The target is a SpoVT-AbrB domain-containing protein from Acidobacteriota. Its binding site spans β-strands and neighbouring loops, where arginines and lysines surround small residues such as threonine, serine and valine.

Target sequence: MPFEKYVPVKPRKPAEATVRKTGTISIPRHFLADHDLANAAFVTLHFDKDRKLVGLKPTSDPREEGAAKLAHRQRSSSVVARSFFDYFRVPLAATRHCPLSFDAAEGMLVIALGDIRRRPGRRRSRA

The starting design is a helical minibinder of 80 residues: SRLRRRMKRLLSGVEPDDAEELIEIVESFLRKQGRPISEFSGEELDRALASDPDYAEEYLILMRFYRSLIRRFLRRLRRQ

In silico complex, binder last:
Amino acid sequence: MPFEKYVPVKPRKPAEATVRKTGTISIPRHFLADHDLANAAFVTLHFDKDRKLVGLKPTSDPREEGAAKLAHRQRSSSVVARSFFDYFRVPLAATRHCPLSFDAAEGMLVIALGDIRRRPGRRRSRA
Amino acid sequence: SRLRRRMKRLLSGVEPDDAEELIEIVESFLRKQGRPISEFSGEELDRALASDPDYAEEYLILMRFYRSLIRRFLRRLRRQ
Repeated sequence: MPFEKYVPVKPRKPAEATVRKTGTISIPRHFLADHDLANAAFVTLHFDKDRKLVGLKPTSDPREEGAAKLAHRQRSSSVVARSFFDYFRVPLAATRHCPLSFDAAEGMLVIALGDIRRRPGRRRSRA
Repeated sequence: SRLRRRMKRLLSGVEPDDAEELIEIVESFLRKQGRPISEFSGEELDRALASDPDYAEEYLILMRFYRSLIRRFLRRLRRQ
């Protein structure tokens, strides 16, 4: 066989969660599958104020305090988190695509909100 | 798909990420029912989504932001 097939390795894009202006968080189904979470039905919601991180910790107990439904759709899974964002005073002015990772030590999905204050085109007037 | 493209057109006033969320909800509902969209009136879809624990919380939030646009979408979606 004189020919050898070339199969290029495609660069992998970082995983992202969508934090919607409505307060719903969406996670790609493939990311959940990669971490054996494709069938997780509930999460608890956690906030690290200093690092601006949202943690979603799977739970099998629907009666666990703070358990929220993780709804599985065709391409994404979602959790309604409007009350959570309101409680921690996280602004939801626009839908954001945020870095998504899995913290094995904490057993949770981690969403990095980053600087949640508006930066572009915003300047404080002094004069 | 053909239905997904039609839903996107009918939701042109809704922000793309929110439109996609609603489309995923409707597709999930139709898959759960095992029935084609043509068998549902807009009124039936609204009631079903607003009352089903699998969809209600997410759907009602979308209605809060896009009430008139979603009502129009539901009315027109059945039309072939």

All structures and outcomes here are computed, so they describe predicted binding and nothing has been measured. The binder faces the target mainly through helices 2 and 4 and the loops leading into them. Each step mutates the parent, the best design so far.

## Step 1: Three glutamates

What happens when the binder gives up three acids in E24→R/E27→F/E58→M?

Result: The variant ranks far worse, with no reliable placement on the target. In the parent, E24 lies against target R73 and R75, E58 forms a salt bridge with R73, and E27 only grazes target Q74. An arginine at 24 may be repelled here, though its effect is not isolated.

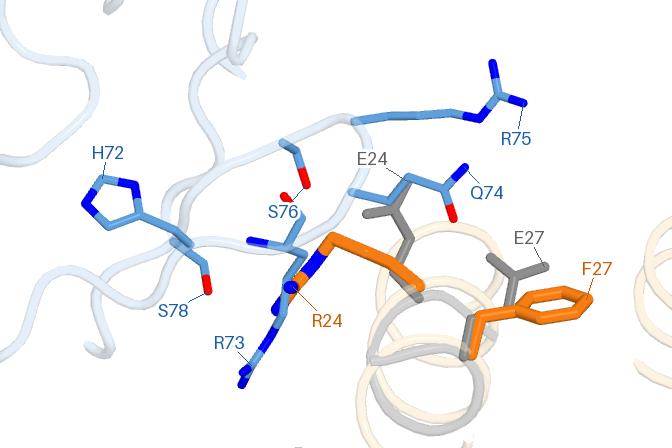
E24→R/E27→F overlaid on the parent's pose near target R73, Q74 and R75, with old side chains gray, new ones orange and target residues blue. In every panel, a dashed line is a polar contact in that particular model; the discussion ignores those that don't recur across predictions.

## Step 2: Neutral polar groups

Can uncharged polar side chains serve, as in E24→Y/E58→Q?

Result: Predicted binding is far worse, and the pose is uncertain. Glutamine could in principle keep binder E58's hydrogen bond to target S78, but neither new residue offsets the nearby arginines' charge. Either mutation could be responsible.

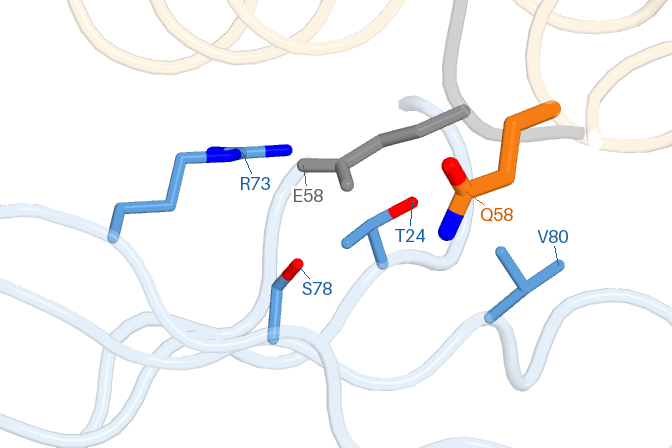
E58→Q beside target T24, R73, S78 and V80.

## Step 3: A ring on helix 4

How does the binder fare with F65→M alone?

Result: It ranks worse. Binder F65 rests against target K21, T22 and R82, whereas methionine reaches only the first two. The broad ring probably covers this patch better, and a new hydrogen bond from binder E21 to target T24 does not make up the difference.

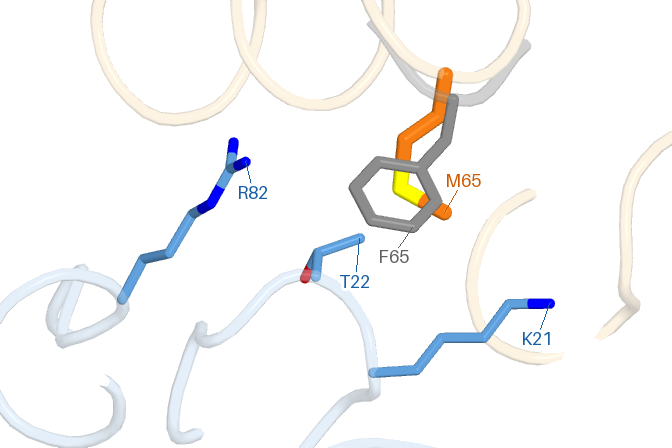
F65→M beside target K21, T22 and R82.

## Step 4: Three scattered positions

What would you expect from S28→D/D54→L/F73→A?

Result: This design ranks better and becomes the parent. Binder position 54 trades a salt bridge with target K69 for a backbone hydrogen bond and keeps its backbone bond to target R73. Binder D28 and A73 make no lasting contact.

Elsewhere, binder E58 picks up K69, E21 replaces E58 as the partner of target S78, and D17 settles against target R20, while some packing on target T24 and V80 is lost. The gain may come from this rearrangement, but no single mutation can be credited.

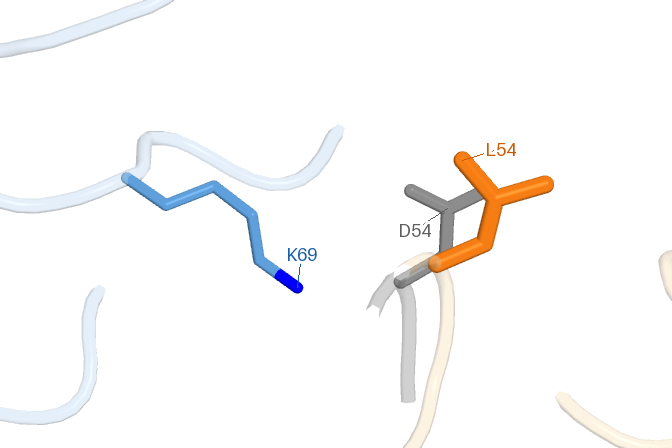
D54→L beside target K69.

## Step 5: A tyrosine and two aspartates

Does E15→Y/E58→D/I61→D suit this basic site?

Result: The design ranks far worse and finds no convincing pose. In the parent, E15 pairs with target K21, E58 with K69 and R73, and I61 leans on R82. Aspartate shortens the reach at 58 and removes nonpolar surface at 61, and either might outweigh any charge attraction.

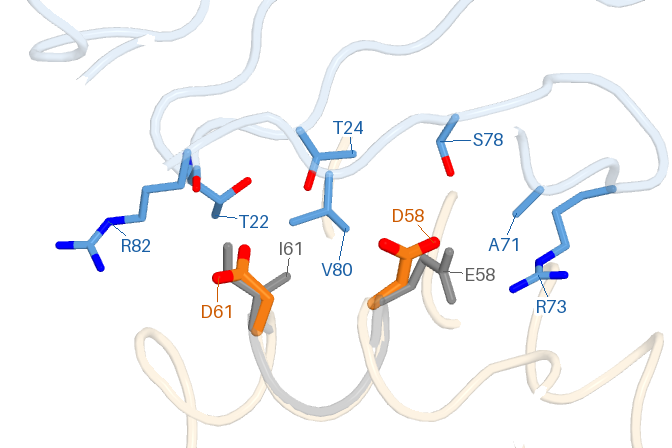
E58→D/I61→D overlaid on the parent's pose near target T22, R73, V80 and R82.

## Step 6: One shorter, one larger

Where does E21→D/L54→Y land?

Result: It is predicted to bind far worse. Binder D21 keeps the salt bridge to target R20 but loses the hydrogen bond to S78. Binder Y54 gains contacts with target K69, A71 and H72 while dropping the backbone bond to R73, and binder P53 and E58 lose their bonds to K69. With gains alongside losses, the contacts do not readily explain so large a drop.

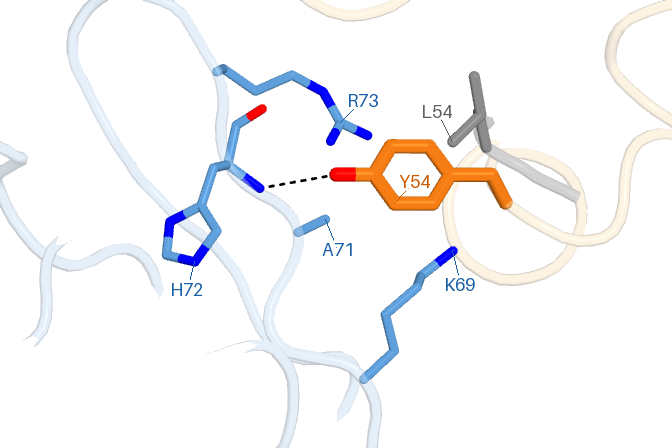
L54→Y beside target K69, A71, H72 and R73.

## Step 7: Aromatics on helix 2

What follows from D18→Y/E21→W/Y55→Q?

Result: The ranking is far worse, and the complex cannot be modelled with confidence. The parent's D18 and E21 both form salt bridges with target R20, and its Y55 lies against target R73. Crowding by the new rings and loss of the tyrosine's packing are both plausible causes.

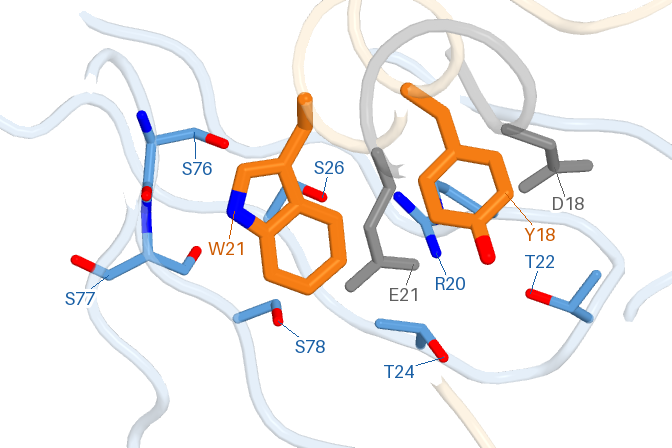
D18→Y/E21→W overlaid on the parent's pose near target R20, T22, T24 and S78.

## Step 8: A charge reversal

How does E15→K/L62→A/F65→Y compare with the parent?

Result: It ranks far worse, without a dependable pose. Lysine replaces an acid paired with target K21, and tyrosine adds a hydroxyl to the ring that meets target T22. Binder L62 hardly reaches the target, so any cost of trimming it may lie in the binder's own fold.

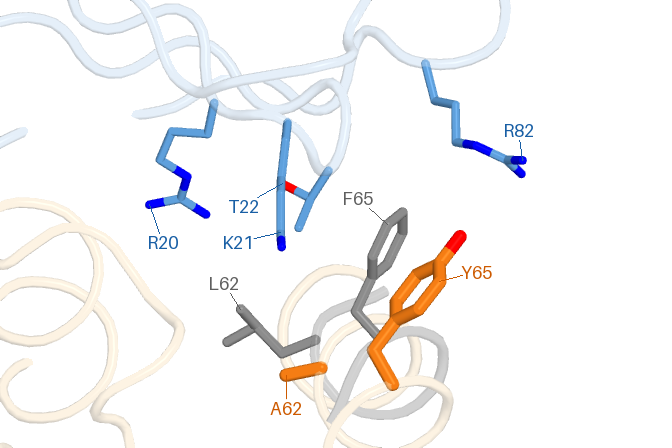
L62→A/F65→Y overlaid on the parent's pose near target R20, K21, T22 and R82.

## Step 9: Two salt-bridging residues

What does E15→D/E21→L do?

Result: The variant is predicted to bind better, and both mutations carry forward. Binder D15 loses the salt bridge to target K21. Binder L21 gives up the bridge to target R20 and the hydrogen bond to S78, but nestles against R20 and T24. Meanwhile, binder E58 regains target S78, and I61 regains V80. Leucine may suit the arginine's hydrocarbon stem and the threonine's methyl group, although D15 could share the credit.

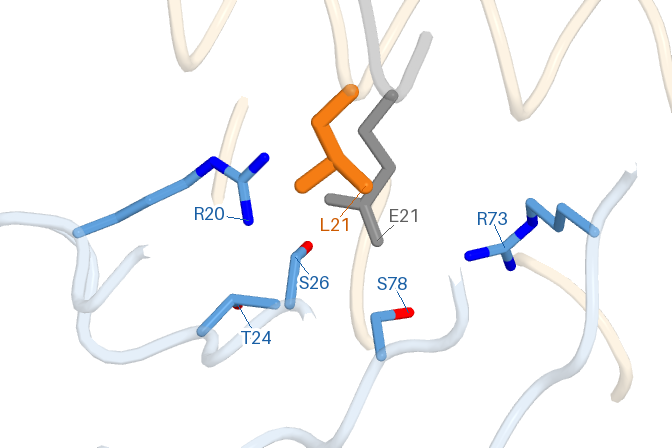
E21→L beside target R20, T24 and S78.

## Step 10: Histidine on helix 4

And if the only mutation is E58→H?

Result: The design ranks better, making it the new parent. Binder H58 keeps the hydrogen bond to target S78 and fits against S78 and V80. The salt bridge with target R73 passes to binder E24. A compact polar ring seems to suit this strand because it can both bond to serine and cover valine.

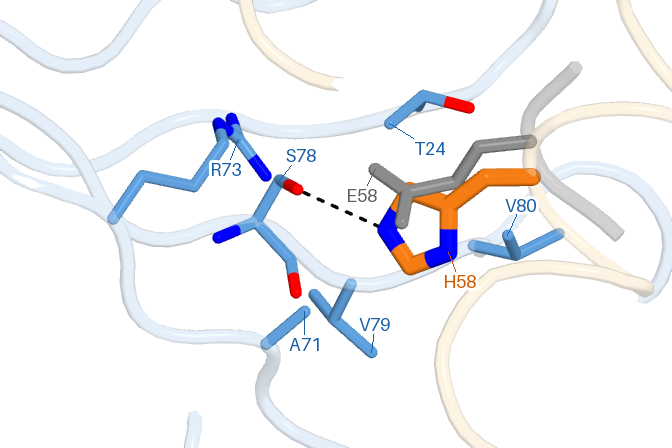
E58→H beside target R73, S78 and V80.

## Step 11: One ring in, one out

Is E24→W/F65→Q a gain or a loss?

Result: It ranks far worse, and no trustworthy pose emerges. Tryptophan removes the carboxylate that links the binder to target R73 and S76, while glutamine replaces the ring lying on target T22. Both losses may matter.

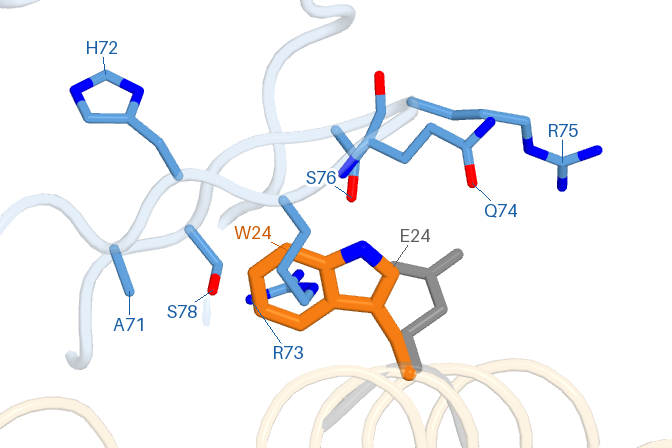
E24→W overlaid on the parent's pose near target R73, R75 and S76.

## Step 12: Two aspartates on helix 2

What comes of D17→H/D28→V?

Result: Modelled binding is far worse, with the binder's placement unresolved. The parent's D17 touches target T95 and bonds through the backbone to R20, while its D28 lies against target R73. Removing two acids may weaken the attraction to this basic surface.

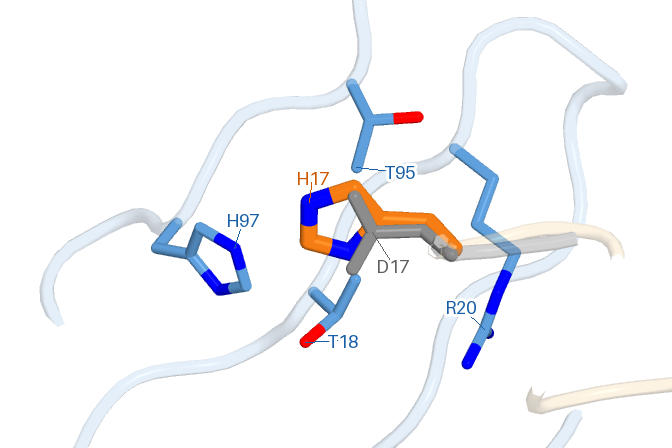
D17→H overlaid on the parent's pose near target T18, R20, T95 and H97.

## Step 13: Side-chain lengths

How would you rank D18→E/R31→G/E57→N?

Result: It ranks about the same, so the parent stays. Binder E18 adds packing on target R20 and hydrogen bonds to the backbone of K21 and T22. Binder N57 largely lets go of target V80, and position 31 has no stable contact before or after. The effects may cancel, or each may be small.

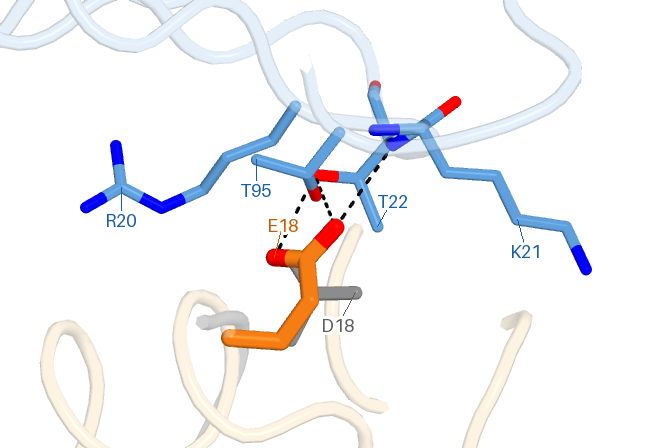
D18→E beside target R20, K21 and T22.

## Step 14: A hydroxyl and a charge

What is the effect of Y55→F/R64→V?

Result: The variant is predicted to bind far worse. Binder F55 still meets target R73 but no longer A71, and V64 loses a marginal contact with target R82. These modest changes do not explain the size of the drop.

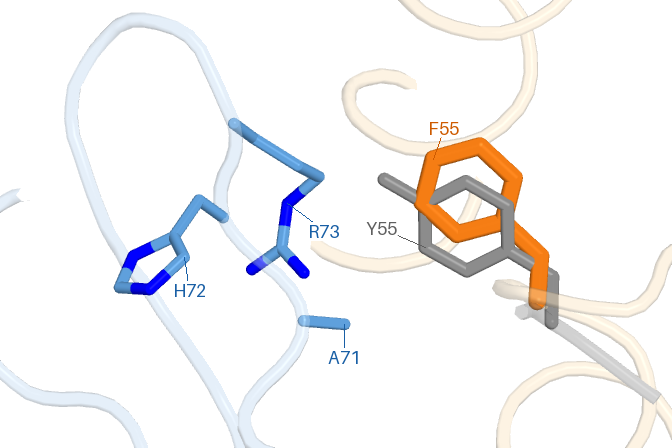
Y55→F beside target A71, H72 and R73.

## Step 15: Tyrosine and leucine

Where would you place D17→Y/F65→L?

Result: It ranks far worse. Binder Y17 adds packing and a hydrogen bond with target H97, but L65 scarcely reaches target T22, and binder D18 loses its hydrogen bond there. A looser hold on T22, or the lost charge at 17, may outweigh the new contacts.

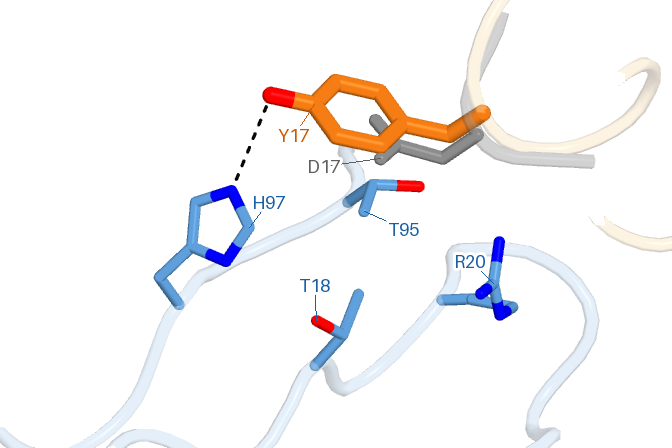
D17→Y beside target T18, R20, T95 and H97.

## Step 16: Size and branching

How does the interface respond to D18→W/I61→L?

Result: The design ranks far worse and has no reliable pose. The parent's D18 hydrogen-bonds to target T22, and its I61 spans target T22, V80 and R82. Tryptophan may be too bulky, or leucine's branching may fit less well.

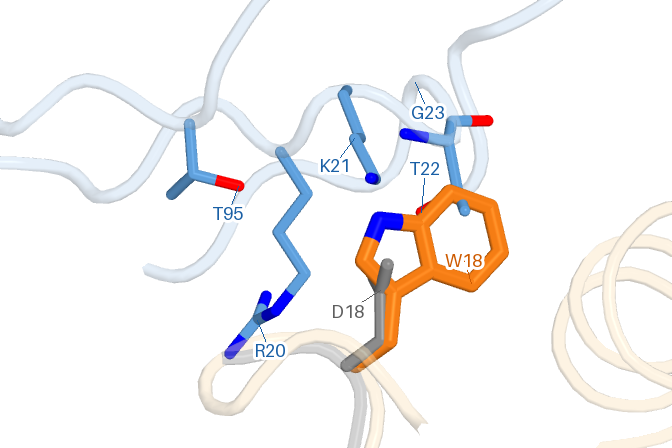
D18→W overlaid on the parent's pose near target R20, K21 and T22.

## Step 17: Two tryptophans

What about E24→W/P53→W?

Result: Predicted binding is far worse, leaving the pose in doubt. Binder position 24 can no longer form its salt bridge with target R73. Replacing P53 may also reshape the binder loop whose backbone bonds to target K69.

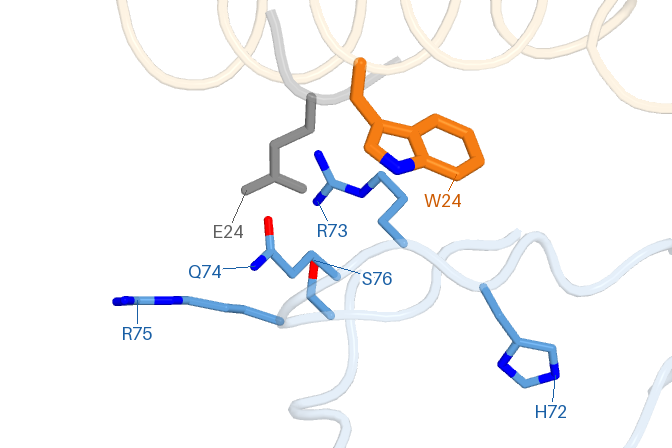
E24→W beside target R73, R75 and S76.

## Step 18: Two aliphatic residues

What happens with L21→S/I61→Y?

Result: This pair ranks far worse and yields no credible complex. Serine offers little of the nonpolar surface that binder L21 lays on target R20 and T24. Tyrosine may overfill the space among target T22, V80 and R82.

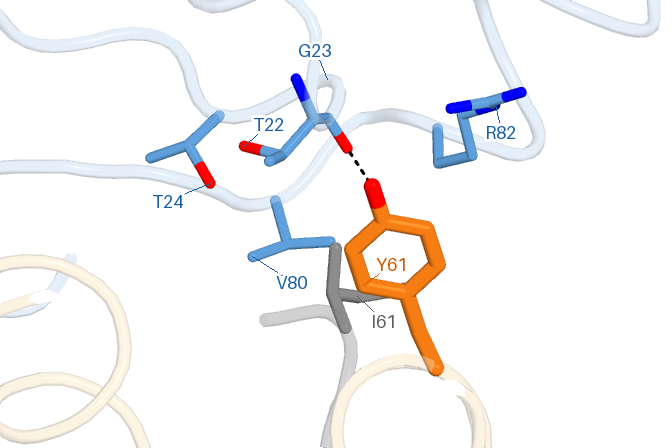
I61→Y beside target T22, V80 and R82.

## What this target wants

The best design comes from step 10 and ranks far better than the start, with a confidently predicted interface. It carries E15→D/E21→L/S28→D/D54→L/E58→H/F73→A.

Final sequence: SRLRRRMKRLLSGVDPDDAELLIEIVEDFLRKQGRPISEFSGEELDRALASDPLYAEHYLILMRFYRSLIRRALRRLRRQ

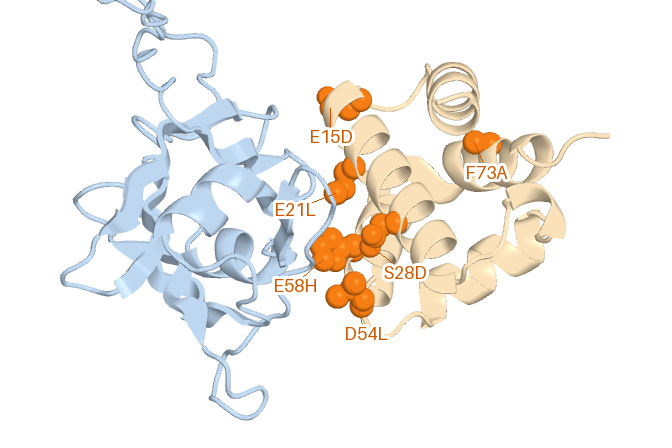
The final complex, with the target pale blue, the binder pale orange and side chains that differ from the start as orange spheres.

Over the target's strands, the predictions favor close packing: binder L21 against target R20 and T24, a polar ring at H58 against S78 and V80, branched I61 among T22, V80 and R82, and aromatic F65 on T22. Only the preferences at 58 and 65 rest on single mutations.

Around that patch, they favor acids on helix 2, with D17 near target R20 and T95, D18 at T22, E20 at R75 and E24 at R73. Binder P53, L54 and Y55 hold the target's K69 to R73 loop through a backbone bond and nonpolar or aromatic packing.

The predictions disfavor designs that put rings in place of the acids at 17, 18 or 24, replace I61 or Y55, or give up F65, though most of that evidence comes from combined mutations. Salt bridges and extra contacts alone are a poor guide: this basic site is predicted to prefer a snug, largely uncharged centre with acids around it.